The surface this binder covers, on a scramblase from Mucilaginibacter, is made mostly of loops. They carry several phenylalanines and a tryptophan, with basic residues among them, and an alanine-rich stretch of helix lies alongside.

Here is the target: MEQFRSFDQLRTNELSVTRNGFFRPSFNLTDGQFIYGKLSYASLWKTVTILETAQKTWTIKRKGVFSRTLIITGQNEEELGMVIPEVWSRRIKLNMNNGFDAEFLNKKLFTRTFSLVNDRYGDILSIKTGLWSFKTPFNITFNLDLLKNIPDLPLMALLGVNLILIKQAQSAATAGVGS

And here is the starting design, a helical minibinder of 72 residues: SELLRDFEEAVRVLRQFVADGDLTQEKIDFFLVALANFRAGFIEQNGEPSPDEPFIKQVRAYRRFLLAAKAQ

Here is the predicted structure of the unmutated complex.
Amino acid sequence: MEQFRSFDQLRTNELSVTRNGFFRPSFNLTDGQFIYGKLSYASLWKTVTILETAQKTWTIKRKGVFSRTLIITGQNEEELGMVIPEVWSRRIKLNMNNGFDAEFLNKKLFTRTFSLVNDRYGDILSIKTGLWSFKTPFNITFNLDLLKNIPDLPLMALLGVNLILIKQAQSAATAGVGS
Amino acid sequence: SELLRDFEEAVRVLRQFVADGDLTQEKIDFFLVALANFRAGFIEQNGEPSPDEPFIKQVRAYRRFLLAAKAQ
């Protein structure tokens, strides 16, 4: 089931994120007909995240045991960039080694919209949460005009989903299950 | 069902870590998250459960065990 449609073939500016499985979940980017990408985990502990698209696969790891920084690694284990949470800010920096820099952020406190923005291009994509079911937890809206100008837009969509999932896991661990 | 098979796998793995004396705080948090996902998945498939629903009672029992273990 590694048949992914390329983002170049998107005819809509929206994709749904669908959840598969309960203990070892994976997440597909879909328009209801085709799958454009997948987020999964290499191990039970979710310490290594695998992001797959039609053209490329990436691996995401924490930089170290106590670091919140994530390292983006390509198929040949080359480091391609970093995702860096700022200590005193709701912003999370994305620094790619090819020179592309952007930020993930919730534009307003308590909004259910997690956006990727860049000084040059403005709003690149947005991910809505909290309005969707367990099986379809998120929706992604893209600025499709930017496909030709932004390297690896599919990676950035999957990174945004990954960051939301990390935050949700932290919240669920402190909230209660059951009652 | 897929829900029940995944739950049985999760319990088997948890029990192995308990038996090995290797249930760290990070592992406890991981299983608490997994239990939340099982409950949410069950609710989506079957609606809000009664308190007597056997699957939900098991989820609650493992949650109580994990919270007790976390407090140590």
């Amino acid at each position: 089931m590694e048949q992914f449609r390329s983002f170049d073939q998107l005819r809509t500016n929206e994709l749904s994120v669908t959840r598969n499985g309960f203990f070892r979940p994976s997440f597909n980017l879909t328009d209801g007909q085709f799958i454009y990408g997948k987020l999964s985990y290499a191990s039970l502990w979710k310490t290594v995240t695998i992001l797959e698209t039609a053209q490329k696969t990436w691996t995401i790891k924490r930089k170290g045991v106590f670091s919140r920084t994530l390292i983006i690694t390509g198929q040949n284990e080359e480091e391609l960039g970093m995702v860096i949470p700022e200590v005193w800010s709701r912003r999370i920096k994305l620094n790619m080694n090819n020179g592309f820099d952007a930020e993930f952020l919730n534009k307003k406190l308590f909004t259910r919209t997690f956006s990727l923005v860049n000084d040059r291009y403005g709003d690149i994509l947005s991910i809505k949460t909290g309005l969707w079911s367990f099986k379809t937890p998120f929706n992604i809206t893209f600025n499709l005009d930017l496909l030709k100008n932004i390297p690896d837009l599919p990676l950035m969509a999957l990174l945004g989903v990954n960051l939301i999932l990390i935050k949700q896991a932290q919240s669920a661990a402190t909230a209660g299950v059951g009652s | 069902s897929e829900l029940l098979r995944d739950f049985e796998e999760a319990v088997r793995v948890l029990r192995q870590f308990v038996a090995d004396g290797d249930l760290t705080q990070e592992k406890i948090d991981f299983f608490l998250v997994a239990l939340a996902n099982f409950r949410a998945g069950f609710i989506e498939q079957n609606g809000e459960p009664s308190p007597d629903e056997p699957f939900i009672k098991q989820v609650r029992a493992y949650r109580r065990f994990l919270l007790a273990a976390k407090a140590q």

Every structure and outcome that follows comes from a computed prediction of the interface, and no affinity is measured. Each step makes one or more substitutions in the best binder so far, which we call the template.

## Step 1: D6K+F38V+R63Q

We begin with D6K+F38V+R63Q, one substitution in each helix, and it ranks worse. In the template, D6 hydrogen-bonds to the backbone of target F22 and F23, F38 leans on those same residues, and R63 meets target G176. The variant cannot be placed reliably on the target, and with all three changed together we cannot assign the blame.

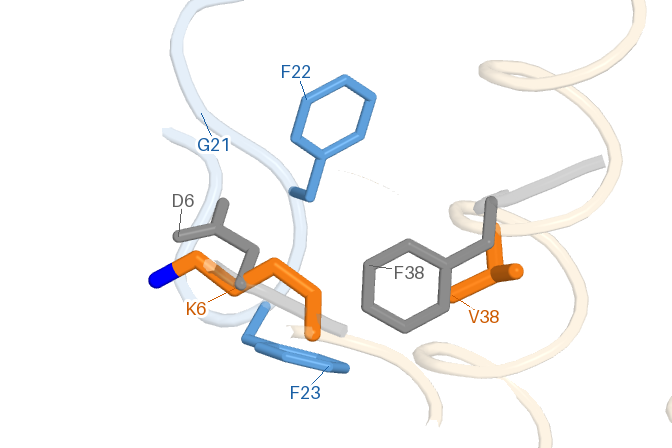
D6K+F38V beside target G21, F22 and F23, with old side chains in gray, new ones in orange and target residues in blue. Only one of the repeated predictions is pictured each time, with dashes for its possible hydrogen bonds; only those that persist from model to model count as bonds in the text.

## Step 2: D6N

D6N, on its own, is predicted to be damaging. Asparagine is about the size of aspartate, but it is neutral and trades an acceptor oxygen for a donor group. The binding geometry becomes uncertain, which suggests that the backbone of target F22 and F23 is better served by a carboxylate.

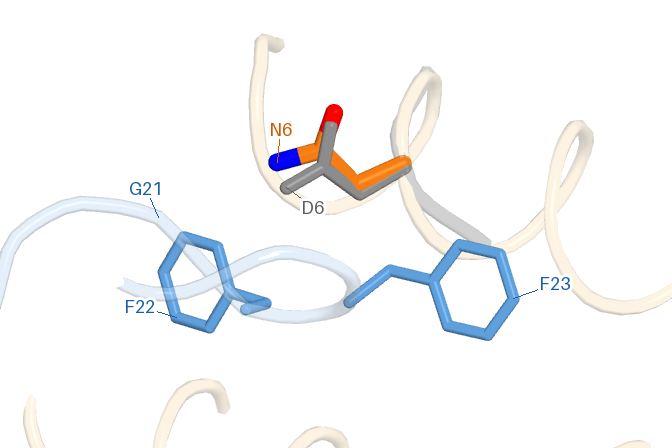
D6N, laid onto the template's pose, with target G21, F22 and F23.

## Step 3: E44L

Over in helix 2, E44L is computed to be unfavorable. The glutamate hydrogen-bonds to target S133 and to the backbone of F134 and K135, while resting against that loop. A leucine side chain can make none of these bonds, a likely reason why the model no longer settles on a pose.

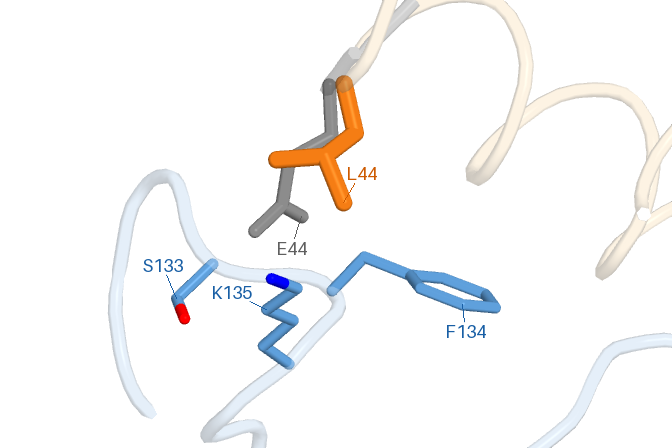
E44L at the target loop of S133, F134 and K135.

## Step 4: R63K

The helix 3 substitution R63K is predicted to be tolerated, with no gain, so the template keeps arginine. That arginine lies against target G176, whereas lysine only grazes G176 and S179. Either the contact matters little or another long, positive side chain is an adequate stand-in.

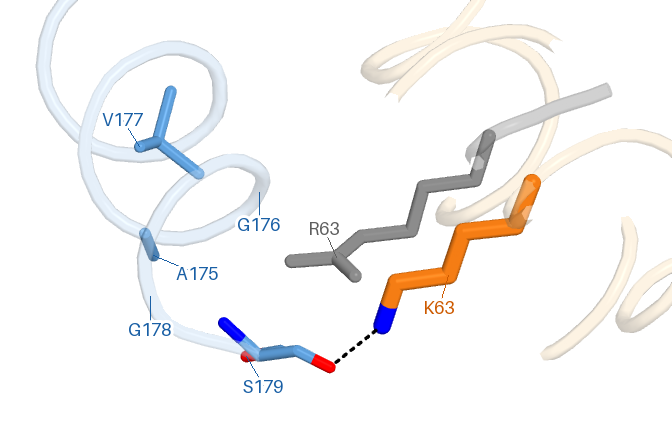
R63K near target A175, G176, V177, G178 and S179.

## Step 5: R60N

One turn away, R60N ranks about the same and is not carried forward. Neither arginine nor asparagine makes a lasting contact with the target here, which probably explains why changing both length and charge has so little effect.

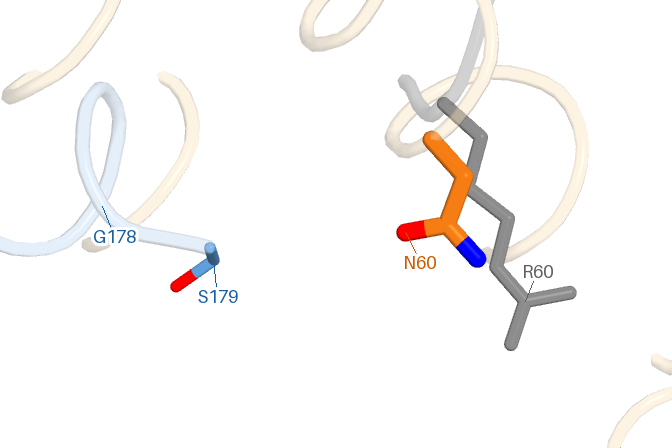
R60N, shown with target G178 and S179.

## Step 6: K27V

With K27V, the design is less likely to bind, by the model. This helix 2 lysine lies against target W45, and its long chain and positive tip are both natural partners for an indole ring. Valine may be too short, and it is also less suited to a helix. The variant's placement is too doubtful to tell these explanations apart.

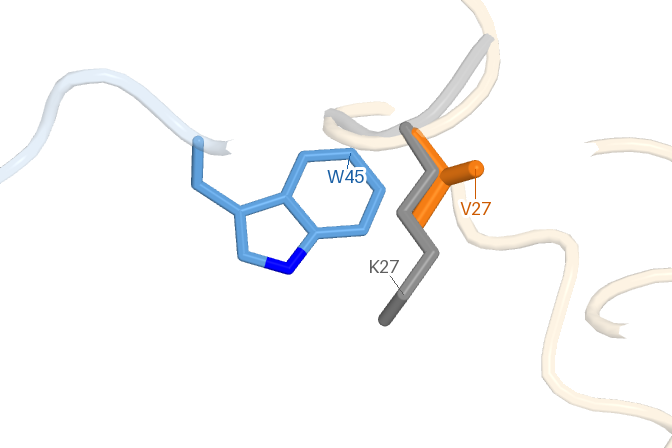
K27V, superimposed on the template's pose, beside target W45.

## Step 7: E9V

Back in helix 1, E9V ranks worse. The glutamate does two jobs, touching target F23 and forming a salt bridge with target R24. With valine there is no dependable pose, and we can infer that a short hydrophobic group does not make up for the lost reach and charge.

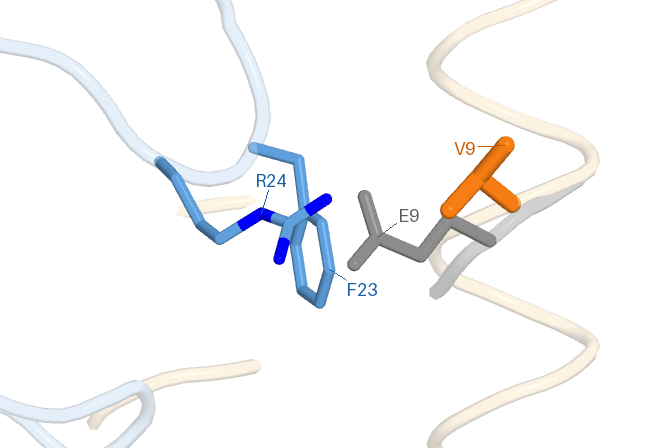
E9V with target F23 and R24.

## Step 8: N37I

N37I is computed to be unfavorable. From helix 2, the asparagine hydrogen-bonds to R19, on a target strand, and sits against target F134. Isoleucine might suit the aromatic neighbor, but it offers the arginine no acceptor. That loss plausibly contributes to the poorly defined complex.

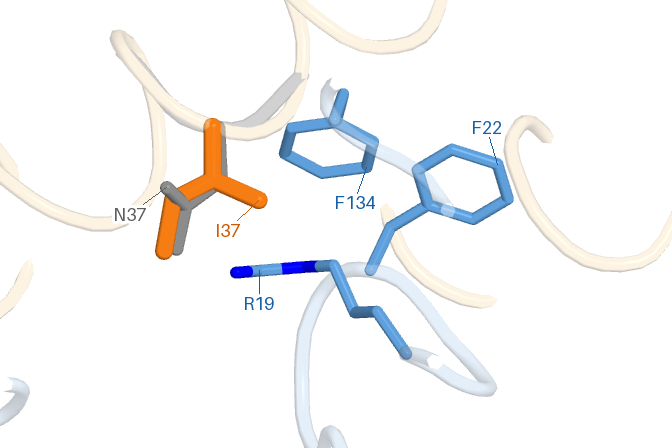
N37I, overlaid on the template's pose, among target R19, F22 and F134.

## Step 9: A36V

A36V leaves the ranking essentially unchanged. The alanine, in helix 2, scarcely reaches target A172. Valine makes fuller contact with A172 and V177, and binder R39 now meets target S179. Added contact, then, need not improve a design, and the starting sequence remains our template.

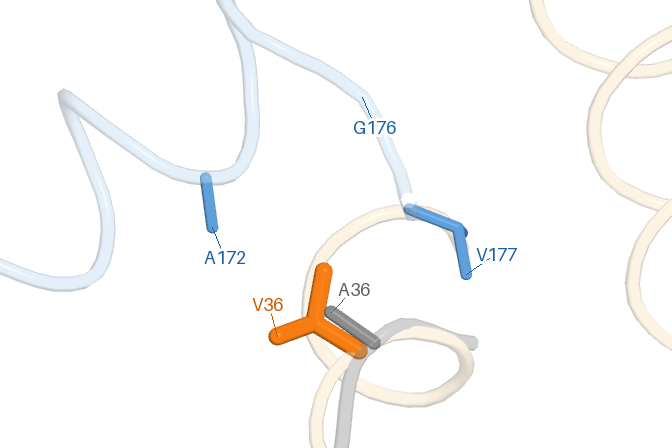
A36V next to target A172, G176 and V177.

## Step 10: A10F

A10F is predicted to be advantageous, and it becomes the template. This helix 1 position touches target F23 both before and after, but now presents an aromatic ring in place of a methyl group. Binder N37 also gains a hydrogen bond to the backbone of target F22. A reasonable reading is that the ring covers F23 more fully and helps seat the loop.

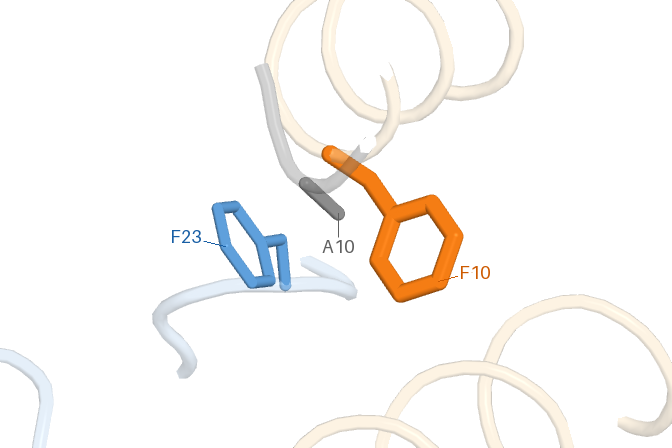
A10F against target F23.

## Step 11: E44H

On the new template, E44H ranks worse. Glutamate's hydrogen bonds to target S133 and the backbone of F134 and K135 disappear, and histidine merely brushes the latter two residues. Taken with the leucine result, this suggests that the loop calls for a carboxylate, and that polarity alone is insufficient.

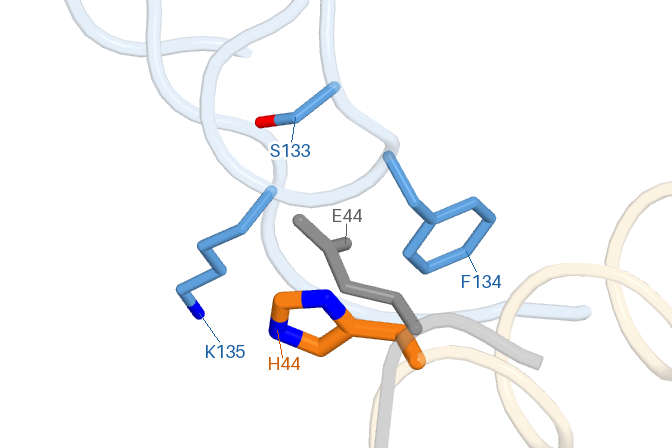
E44H alongside target S133, F134 and K135.

## Step 12: F10L

F10L is predicted to be damaging, so phenylalanine stays. Its ring rests on target F23, whereas the leucine variant has no trustworthy placement. Since even alanine supports a defined contact here, this is unlikely to be a simple matter of size. The flat aromatic shape may fit where a branched one does not.

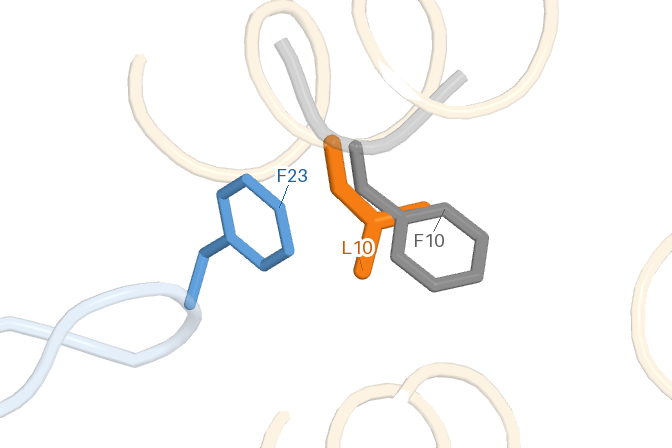
F10L beside target F23.

## Step 13: F30V

F30V ranks far better and joins F10 in the template. The helix 2 phenylalanine contacts target F23, L44, W45 and K46, while valine keeps only L44 and W45. Binder D6 also loses its hydrogen bond to the backbone of target F23. These contacts do not explain such a large gain. Perhaps the ring crowds the interface, but that is conjecture.

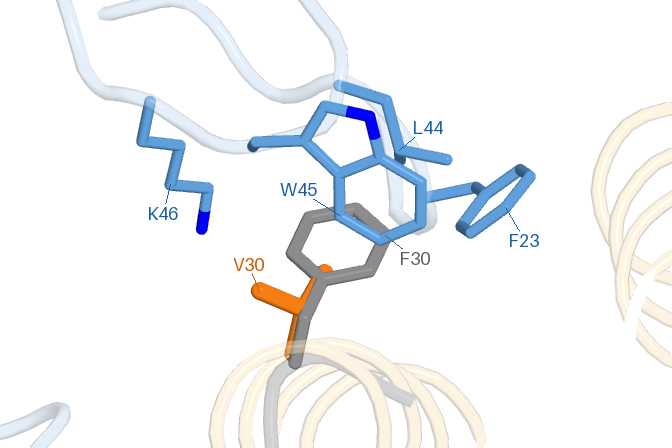
F30V with target F23, L44, W45 and K46.

## Step 14: L3V+F17R+A40L

The combination L3V+F17R+A40L is computed to be favorable, and all three pass into the template. Each position keeps its target partner: V3 has F22, R17 has W45, and L40 has F134. Elsewhere, binder L32 and E44 gain close contact with target A173 and S133, respectively, while V30 parts from target L44 and F38 from target F23.

Leucine may cover F134 better than alanine does, and arginine could form a cation–π interaction with W45. None of the three is tested alone, however, so the credit belongs to the set.

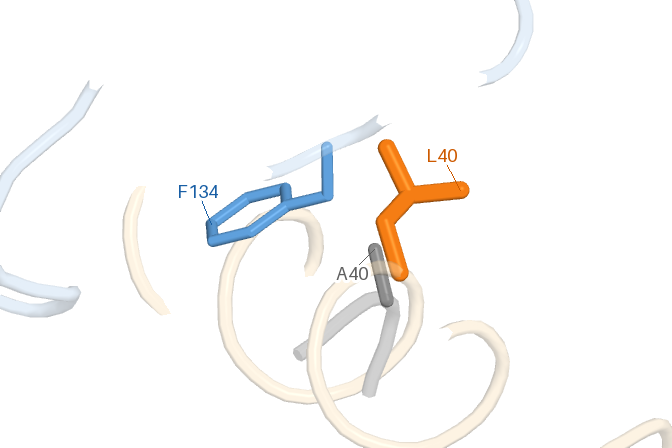
A40L against target F134.

## Step 15: A36E

A36E is predicted to be tolerated but brings no advantage, and the template keeps alanine. Glutamate lies against target A172, which alanine only skims. With valine also neutral in the earlier background, this position appears to be permissive.

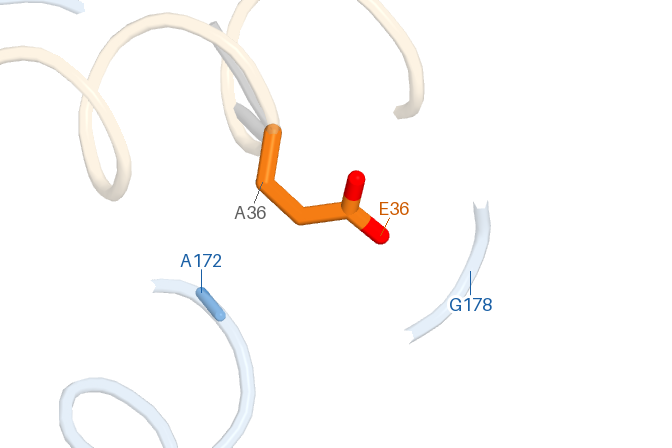
A36E near target A172 and G178.

## What this target wants from a binder

The best design overall comes from step 14 and carries L3V+A10F+F17R+F30V+A40L. It ranks far better than the start, and its interface is predicted with confidence.

Its sequence is: SEVLRDFEEFVRVLRQRVADGDLTQEKIDVFLVALANFRLGFIEQNGEPSPDEPFIKQVRAYRRFLLAAKAQ

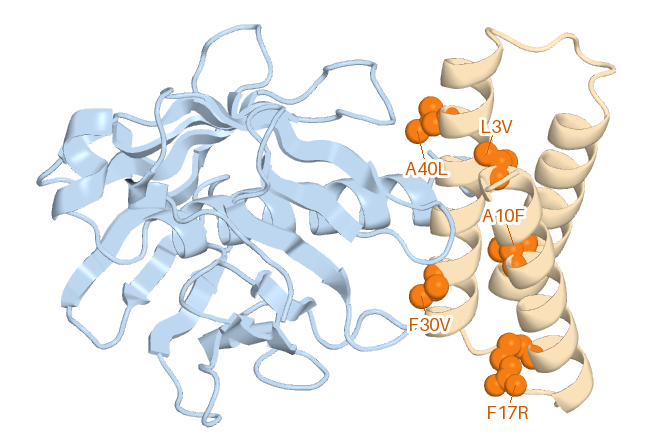
The whole final complex, with the target in pale blue, the binder in pale orange and the side chains that differ from the start as orange spheres.

The predictions favor a hydrophobic surround for target F22 and F23. Binder V3 and F38 meet F22, while F10, V13, F31 and A34 gather around F23, with phenylalanine preferred to alanine or leucine at position 10. Around target W45, they favor a compact valine at binder position 30 and a long lysine at 27. V3, R17 and L40 are supported only as a group.

They also favor keeping the binder's polar anchors: D6 for the backbone of target F22, E9 for target R24, and E44 for the loop from S133 to K135. Position 37 does better with its hydrogen-bonding asparagine, which in the final design also reaches the F22 backbone.

Binder positions 36, 60 and 63 accept the single substitutions tried, without gain. What the predictions advise against is a bulky ring at 30, removing the carboxylate at 6 or 44, and trading the polar side chains at 9, 27 or 37 for branched hydrophobic ones, however aromatic the target surface looks.